# Mutating a nanobody against the UPF0235 protein GL267_00605

The starting design was a 113-residue nanobody modelled against the UPF0235 protein GL267_00605 from Acidithiobacillus, where it lay across several strands and their neighbouring loops. All structures and binding effects described here come from computation, and none was measured. Residues are numbered sequentially along each chain, not by an antibody convention.

Target sequence: MLPPYLRLQGDGLYLRVHVQPGAKADEITGCHGDALKIRLRARAMEGAANTALSAFLCATLHLRNSQITLVQGESARTKVLWIRAASTRTRSQLAEYATPSYPNPVHRKIR

Starting nanobody: DVQLQASGGGSVQAGGSLRLSCVASQNVSNFDVLGWYRQVPGSQRERVALIVPSDLNYAGSVEGRFTISRDNAKNSIYLQMNNLKPEDSAVYYCRAINDNDYWGQGTQVTVSS

On one side of the interface, the binder's CDR2 met the target's strands. Binder L50, V52 and N57 gathered around target V71, while V52, P53 and S54 reached target Y14, W82 and Q9, respectively. The binder's framework residue R47 lay against target V71 and formed a salt bridge with E74. On the other side, binder D32 in CDR1 and N98 and D99 in CDR3 converged on target R84, and binder I97 and D99 touched the helical target residue S66.

## 1. S54->W

Binder S54, in CDR2, formed a hydrogen bond with Q9 on a target strand. With tryptophan in its place, predicted affinity was lower than for the starting design. The variant had no reliable pose from which to read new contacts. Exchanging a small hydroxyl side chain for an indole probably removed the hydrogen bond and may have crowded the loop.

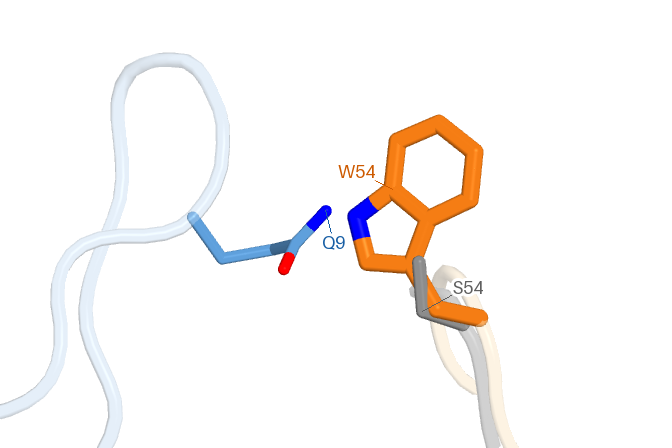
S54->W near target Q9, laid onto the starting design's pose, with the old side chain in gray, the new one in orange and target residues in blue. Throughout, dashed lines are the polar contacts of just the one model drawn; the text follows the consensus of the predictions, so the two can differ.

## 2. N98->D

In CDR3, binder N98 used its backbone to hydrogen-bond with target R84. The mutation to aspartate, which adds a negative charge with little change in shape, underperformed in silico. No convincing complex emerged. An acid beside an arginine might look attractive, but the original bond came from the main chain, which gives no assurance that the side chain could reach the charge.

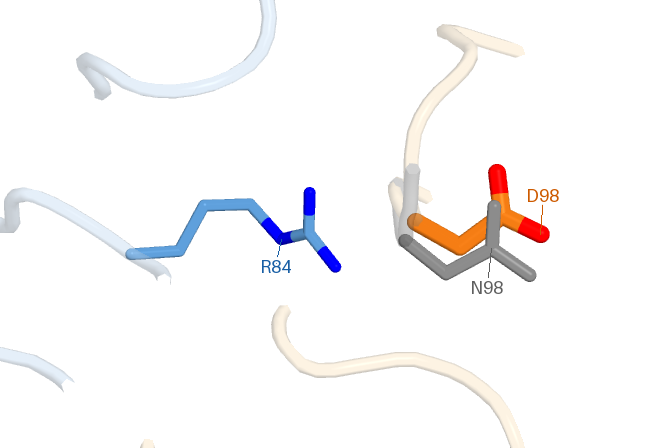
N98->D shown with target R84.

## 3. D55->E

Binder D55 in CDR2 only grazed target Y14. Lengthening it to glutamate left predicted affinity essentially unchanged, and the mutation was not kept. E55 formed a salt bridge with target R7, and binder R47 gained a hydrogen bond to the backbone of target V71. The cost of desolvating and ordering a flexible charged side chain may have offset these gains.

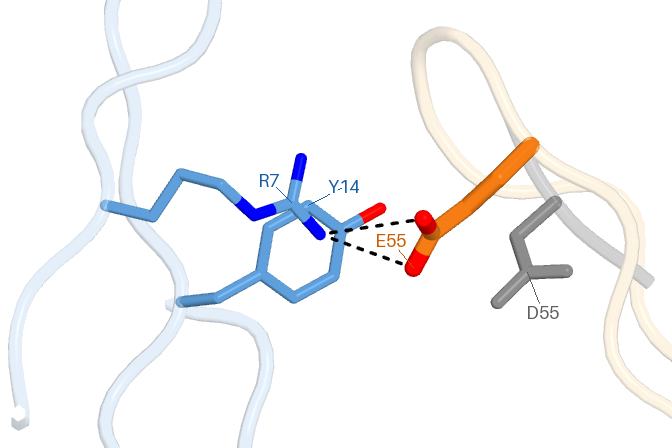
D55->E shown with target R7 and Y14.

## 4. D99->F

Binder D99 in CDR3 formed a salt bridge with target R84 and a backbone hydrogen bond with target S66. Phenylalanine here was expected to reduce affinity. The variant could not be placed on the target with confidence, but an uncharged ring cannot make a salt bridge, and that loss is a likely cause.

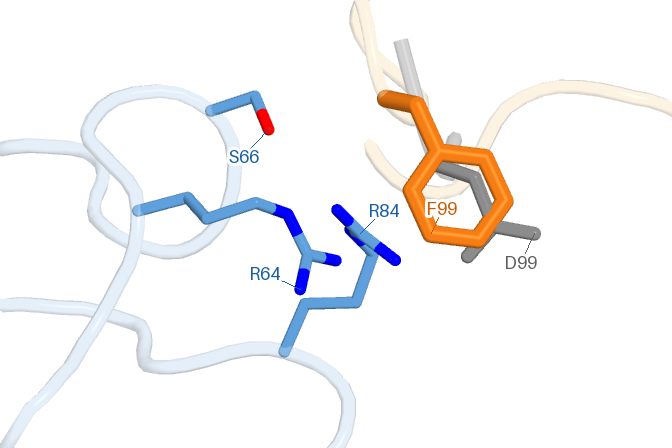
D99->F shown with target R64, S66 and R84.

## 5. N98->E

This variant put glutamate in place of binder N98, whose backbone bonded to target R84. Predicted affinity decreased relative to the starting design, and the binding mode was uncertain. Giving the negative charge a longer reach than aspartate evidently did not make up for losing the asparagine.

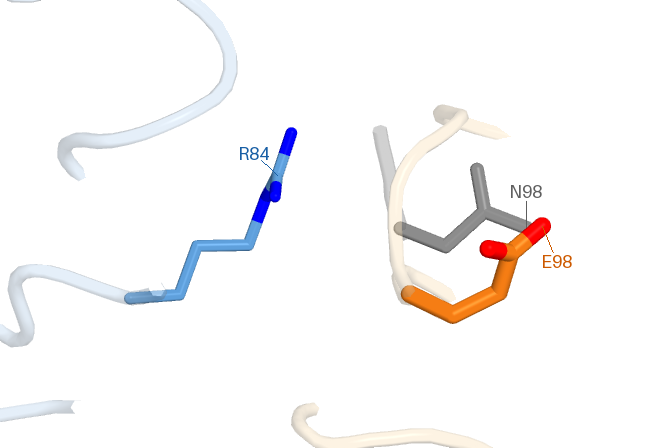
N98->E shown with target R84.

## 6. N98->I

Isoleucine offered a hydrophobic, β-branched replacement for binder N98, the backbone partner of target R84. It underperformed the starting design in silico and yielded no dependable pose. Since a neutral residue fared poorly too, added charge alone could not account for the losses at this position.

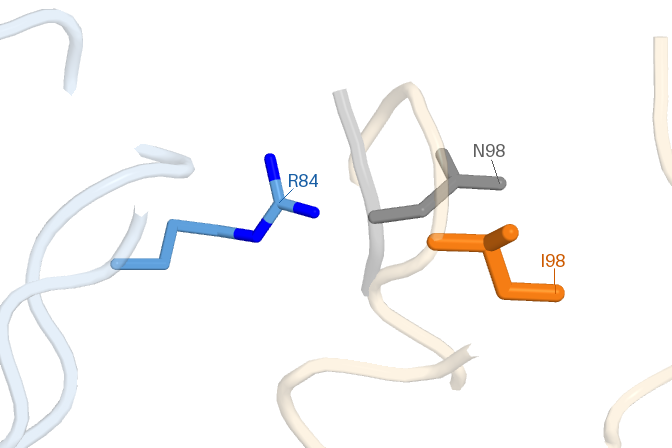
N98->I near target R84, laid onto the starting design's pose.

## 7. D32->Q

Binder D32 in CDR1 rested against target R84 and formed a salt bridge with it. Predicted affinity was lower with glutamine. The complex was too uncertain to inspect. An amide can still form hydrogen bonds, but it lacks the negative charge that probably held this loop to the arginine.

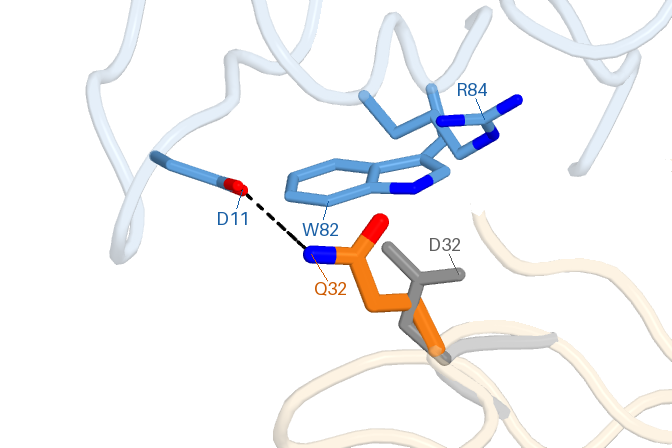
D32->Q shown with target D11, W82 and R84.

## 8. I97->L

Binder I97 in CDR3 packed against target S66. Its isomer leucine was expected to reduce affinity, and the variant had no well-defined placement. The two residues share size and hydrophobic character, so the difference may lie in shape: isoleucine branches next to the backbone, which could help set both the loop and its fit against the helix.

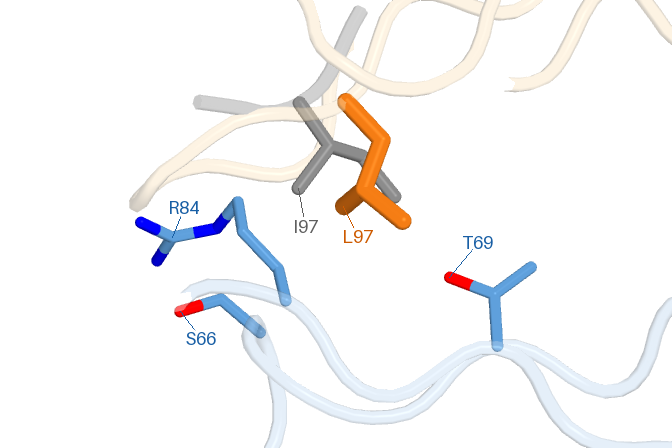
I97->L shown with target S66, T69 and R84.

## 9. N98->W

The large aromatic side chain of tryptophan was tried at binder N98, where the main chain hydrogen-bonded to target R84. Predicted affinity fell below that of the starting design. Tryptophan can stack against arginine, but with no trustworthy pose there was no evidence that it did so here.

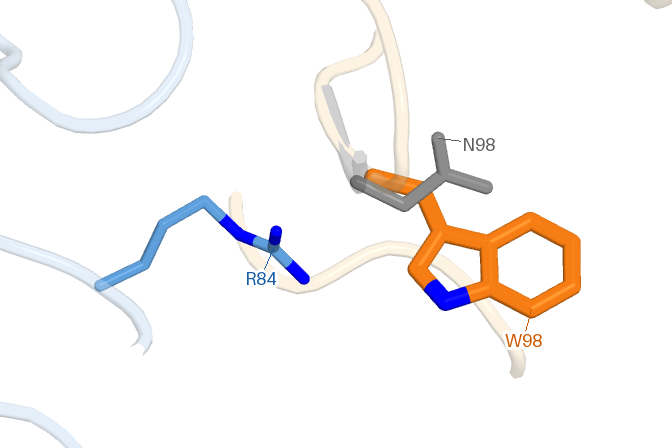
N98->W near target R84, laid onto the starting design's pose.

## 10. D101->S

Binder D101 lay in CDR3 but made no persistent contact with the target. The serine variant performed about as well as the starting design in silico and was not carried forward. S101 likewise had no lasting partner, which suggests that the charge at this position contributed little to the interface.

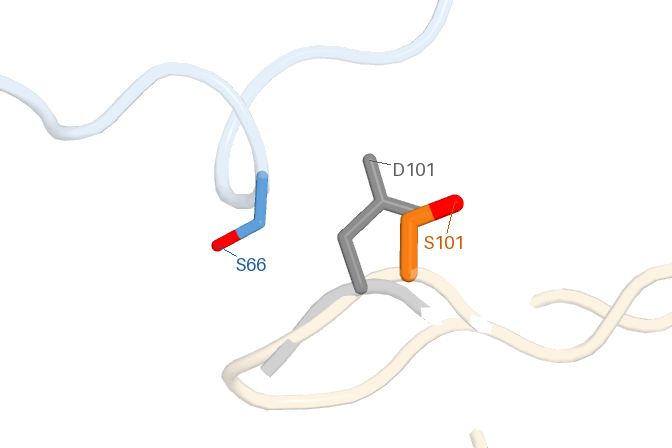
D101->S shown with target S66.

## 11. D32->S

Serine replaced binder D32, which had packed and paired its charge with target R84. Predicted affinity decreased, and no clear binding mode was found. Serine is small and glutamine is longer, but both are neutral, so the missing charge seemed a better explanation than size.

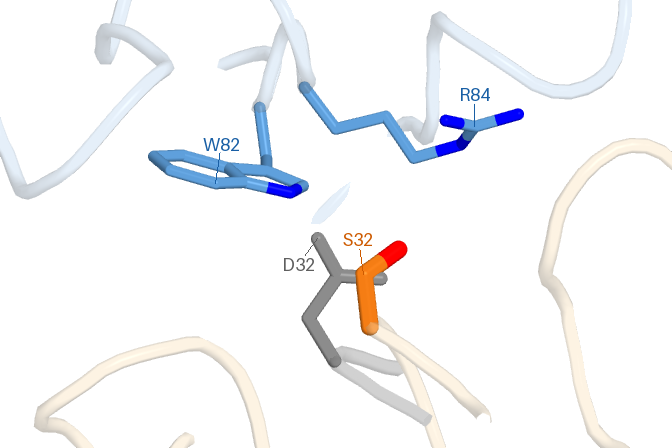
D32->S shown with target W82 and R84.

## 12. N98->G

Glycine removed the side chain of binder N98 while leaving the backbone atoms that had bonded to target R84. This mutation was expected to reduce affinity. The pose again could not be trusted. Crowding was an unlikely cause with so small a residue, pointing instead to some role for the asparagine itself, perhaps in shaping CDR3.

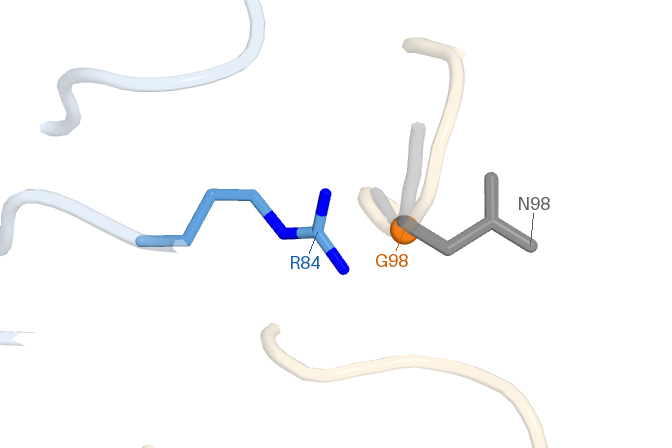
N98->G near target R84, laid onto the starting design's pose.

## 13. D32->W

Here the salt bridge partner of target R84, binder D32, became tryptophan. The variant underperformed the starting design in silico and lacked a credible pose. A broad aromatic surface was apparently no substitute for a carboxylate.

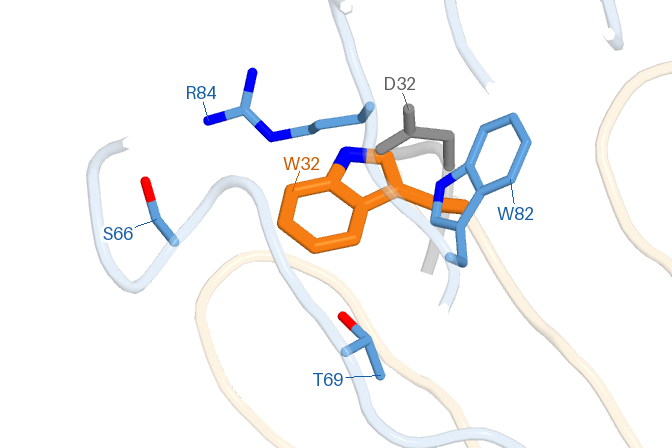
D32->W shown with target S66, T69, W82 and R84.

## 14. V52->I

Binder V52 in CDR2 packed against target Y14 and V71, both on strands. With isoleucine, one methylene larger, predicted affinity was higher, and this variant became the best design so far.

I52 still packed against Y14, although its contact with V71 was no longer evident. Binder R47 gained a hydrogen bond to the backbone of target V71, while the backbone of binder P53 lost its bond to target Y14. The larger side chain may have filled the hydrophobic space better and shifted the loop a little, but this mixed set of changes does not fully explain the gain.

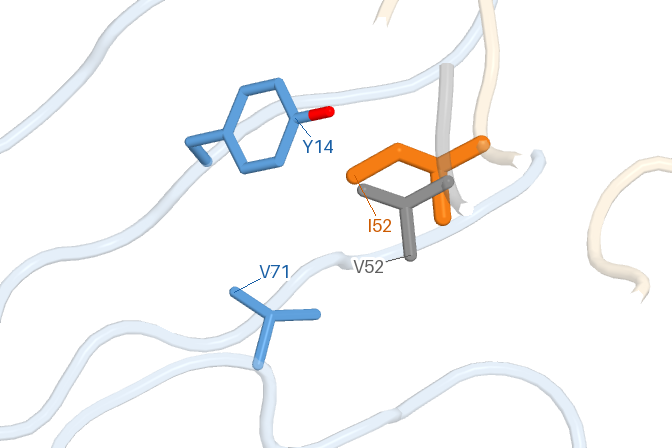
V52->I shown with target Y14 and V71.

## 15. D99->E

On the design carrying I52, glutamate replaced binder D99, which paired with target R84 and bonded through its backbone to target S66. Predicted affinity was lower than for the best design so far. E99 kept the backbone bond but lost the salt bridge, probably because the longer chain misplaced the carboxylate. Together with the phenylalanine result, this suggests that the position needs both the charge and the short reach of aspartate.

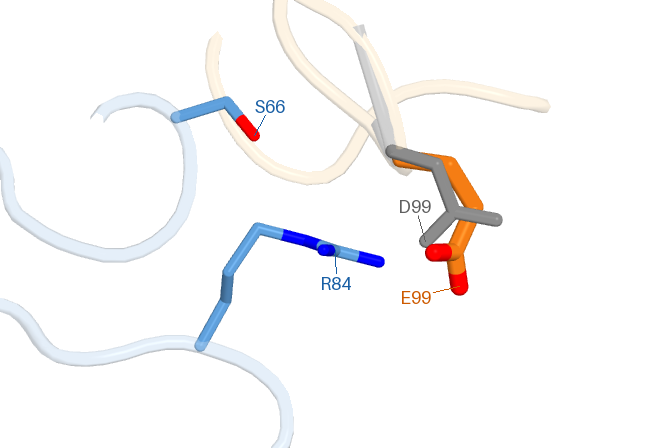
D99->E shown with target S66 and R84.

## 16. D55->E

With I52 present, binder D55 lightly brushed target R7 and Y14. Glutamate again made no appreciable difference to predicted affinity, so aspartate stayed. E55 formed the same salt bridge with R7 as before. In both backgrounds, then, a new ion pair brought no net computed benefit, perhaps because water competed well for these charges.

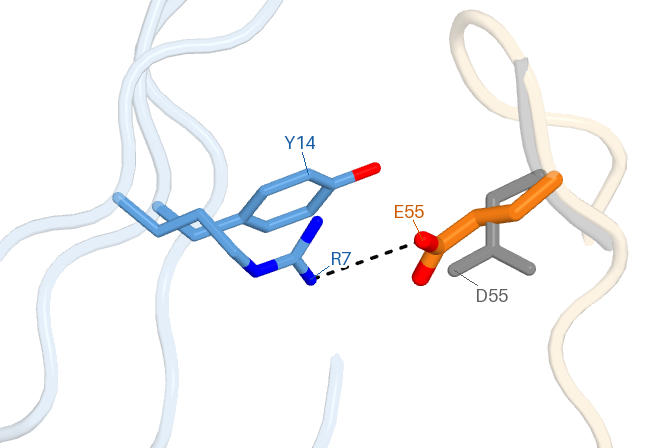
D55->E shown with target R7 and Y14.

## 17. D32->F

Phenylalanine was introduced at binder D32, the CDR1 partner of target R84. Predicted affinity was far lower than for the best design so far, and the complex could not be modelled with confidence. Like every other replacement tried here, it removed the negative charge, the most plausible common cause.

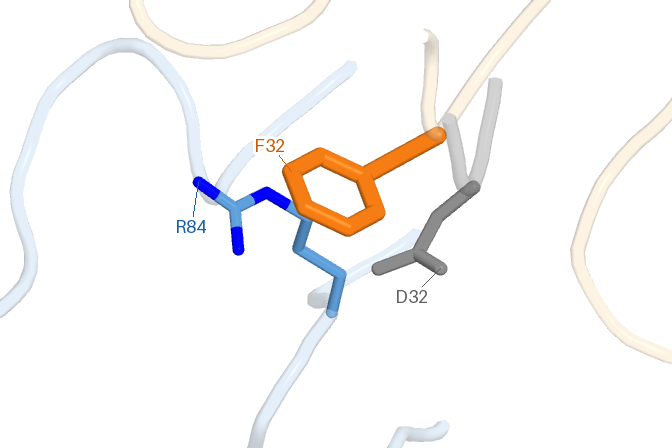
D32->F shown with target R84.

## 18. N98->K

Lysine brought a positive charge to binder N98, whose backbone bonded to target R84. The variant greatly underperformed the best design so far in silico and gave no reliable pose. Repulsion from R84 may have contributed, but acidic, hydrophobic and glycine replacements had also lost ground. The backbone contact does not explain this broad preference for asparagine, though an effect on loop conformation would fit.

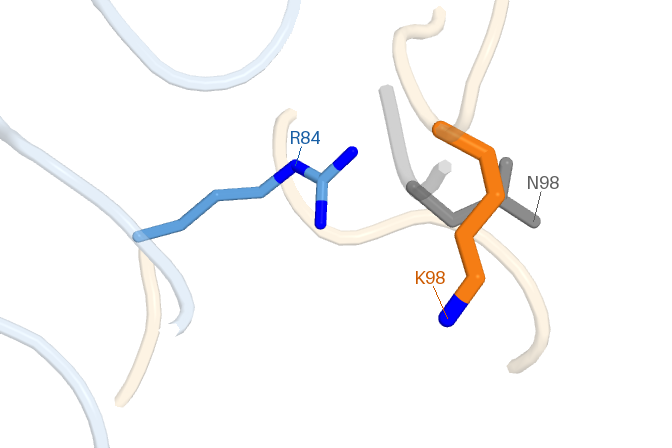
N98->K shown with target R84.

## 19. P53->Q

Binder P53 in CDR2 packed against target W82. Changing it to glutamine was expected to enhance affinity greatly over the best design so far, and the mutation was kept alongside I52.

Q53 preserved the packing against W82 and added a hydrogen bond to D11 in a target loop. Nearby, binder D55 gained a hydrogen bond to target Y14. Glutamine probably suited the site because its methylenes could lie against the indole while its amide reached the carboxylate. Removing the proline ring may also have let CDR2 settle more closely.

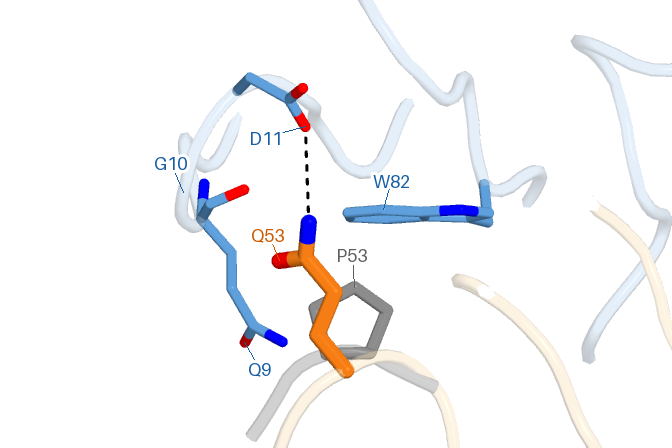
P53->Q shown with target Q9, G10, D11 and W82.

## The resulting design

The best design overall combined V52->I and P53->Q. Its predicted affinity was far higher than that of the starting design, and its interface was modelled with confidence.

Final nanobody: DVQLQASGGGSVQAGGSLRLSCVASQNVSNFDVLGWYRQVPGSQRERVALIIQSDLNYAGSVEGRFTISRDNAKNSIYLQMNNLKPEDSAVYYCRAINDNDYWGQGTQVTVSS

In this complex, binder I52 packed against target Y14, V71 and W82 and made a backbone hydrogen bond to Q9. Binder D55, though unchanged, formed a salt bridge with target R7 and hydrogen bonds with Q9 and Y14. Binder D99 paired with target R64 as well as R84. Binder D32 kept its salt bridge with R84, although it also lay near the like charge of target D11.

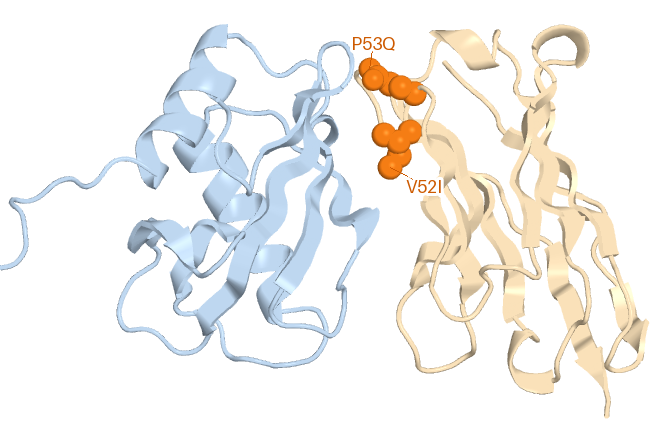
The whole final complex, with the target in pale blue, the binder in pale orange and the side chains that differ from the start as orange spheres.

## What the target wants from a binder

Around target R84, the predictions favor aspartate at binder positions 32 and 99, asparagine at 98, and isoleucine at 97 against target S66. They argue against neutralizing either aspartate, lengthening D99, swapping I97 for leucine or replacing N98, even though its contact runs through the backbone.

On the strands, the predictions favor hydrophobic packing against target Y14, V71 and W82, with isoleucine preferred to valine at binder position 52. At 53 they favor glutamine, which can both pack on W82 and hydrogen-bond to target D11, and at 54 a small polar serine over bulky tryptophan. Binder R47, L50 and N57 supported the modelled interface around target V71 and E74, but were never varied. Position 55 accepted either acid, and 101 accepted serine. Overall, the predictions favor conserving the polar cluster at R84 while refining the fit of CDR2, and none of the aromatic replacements tried was expected to help.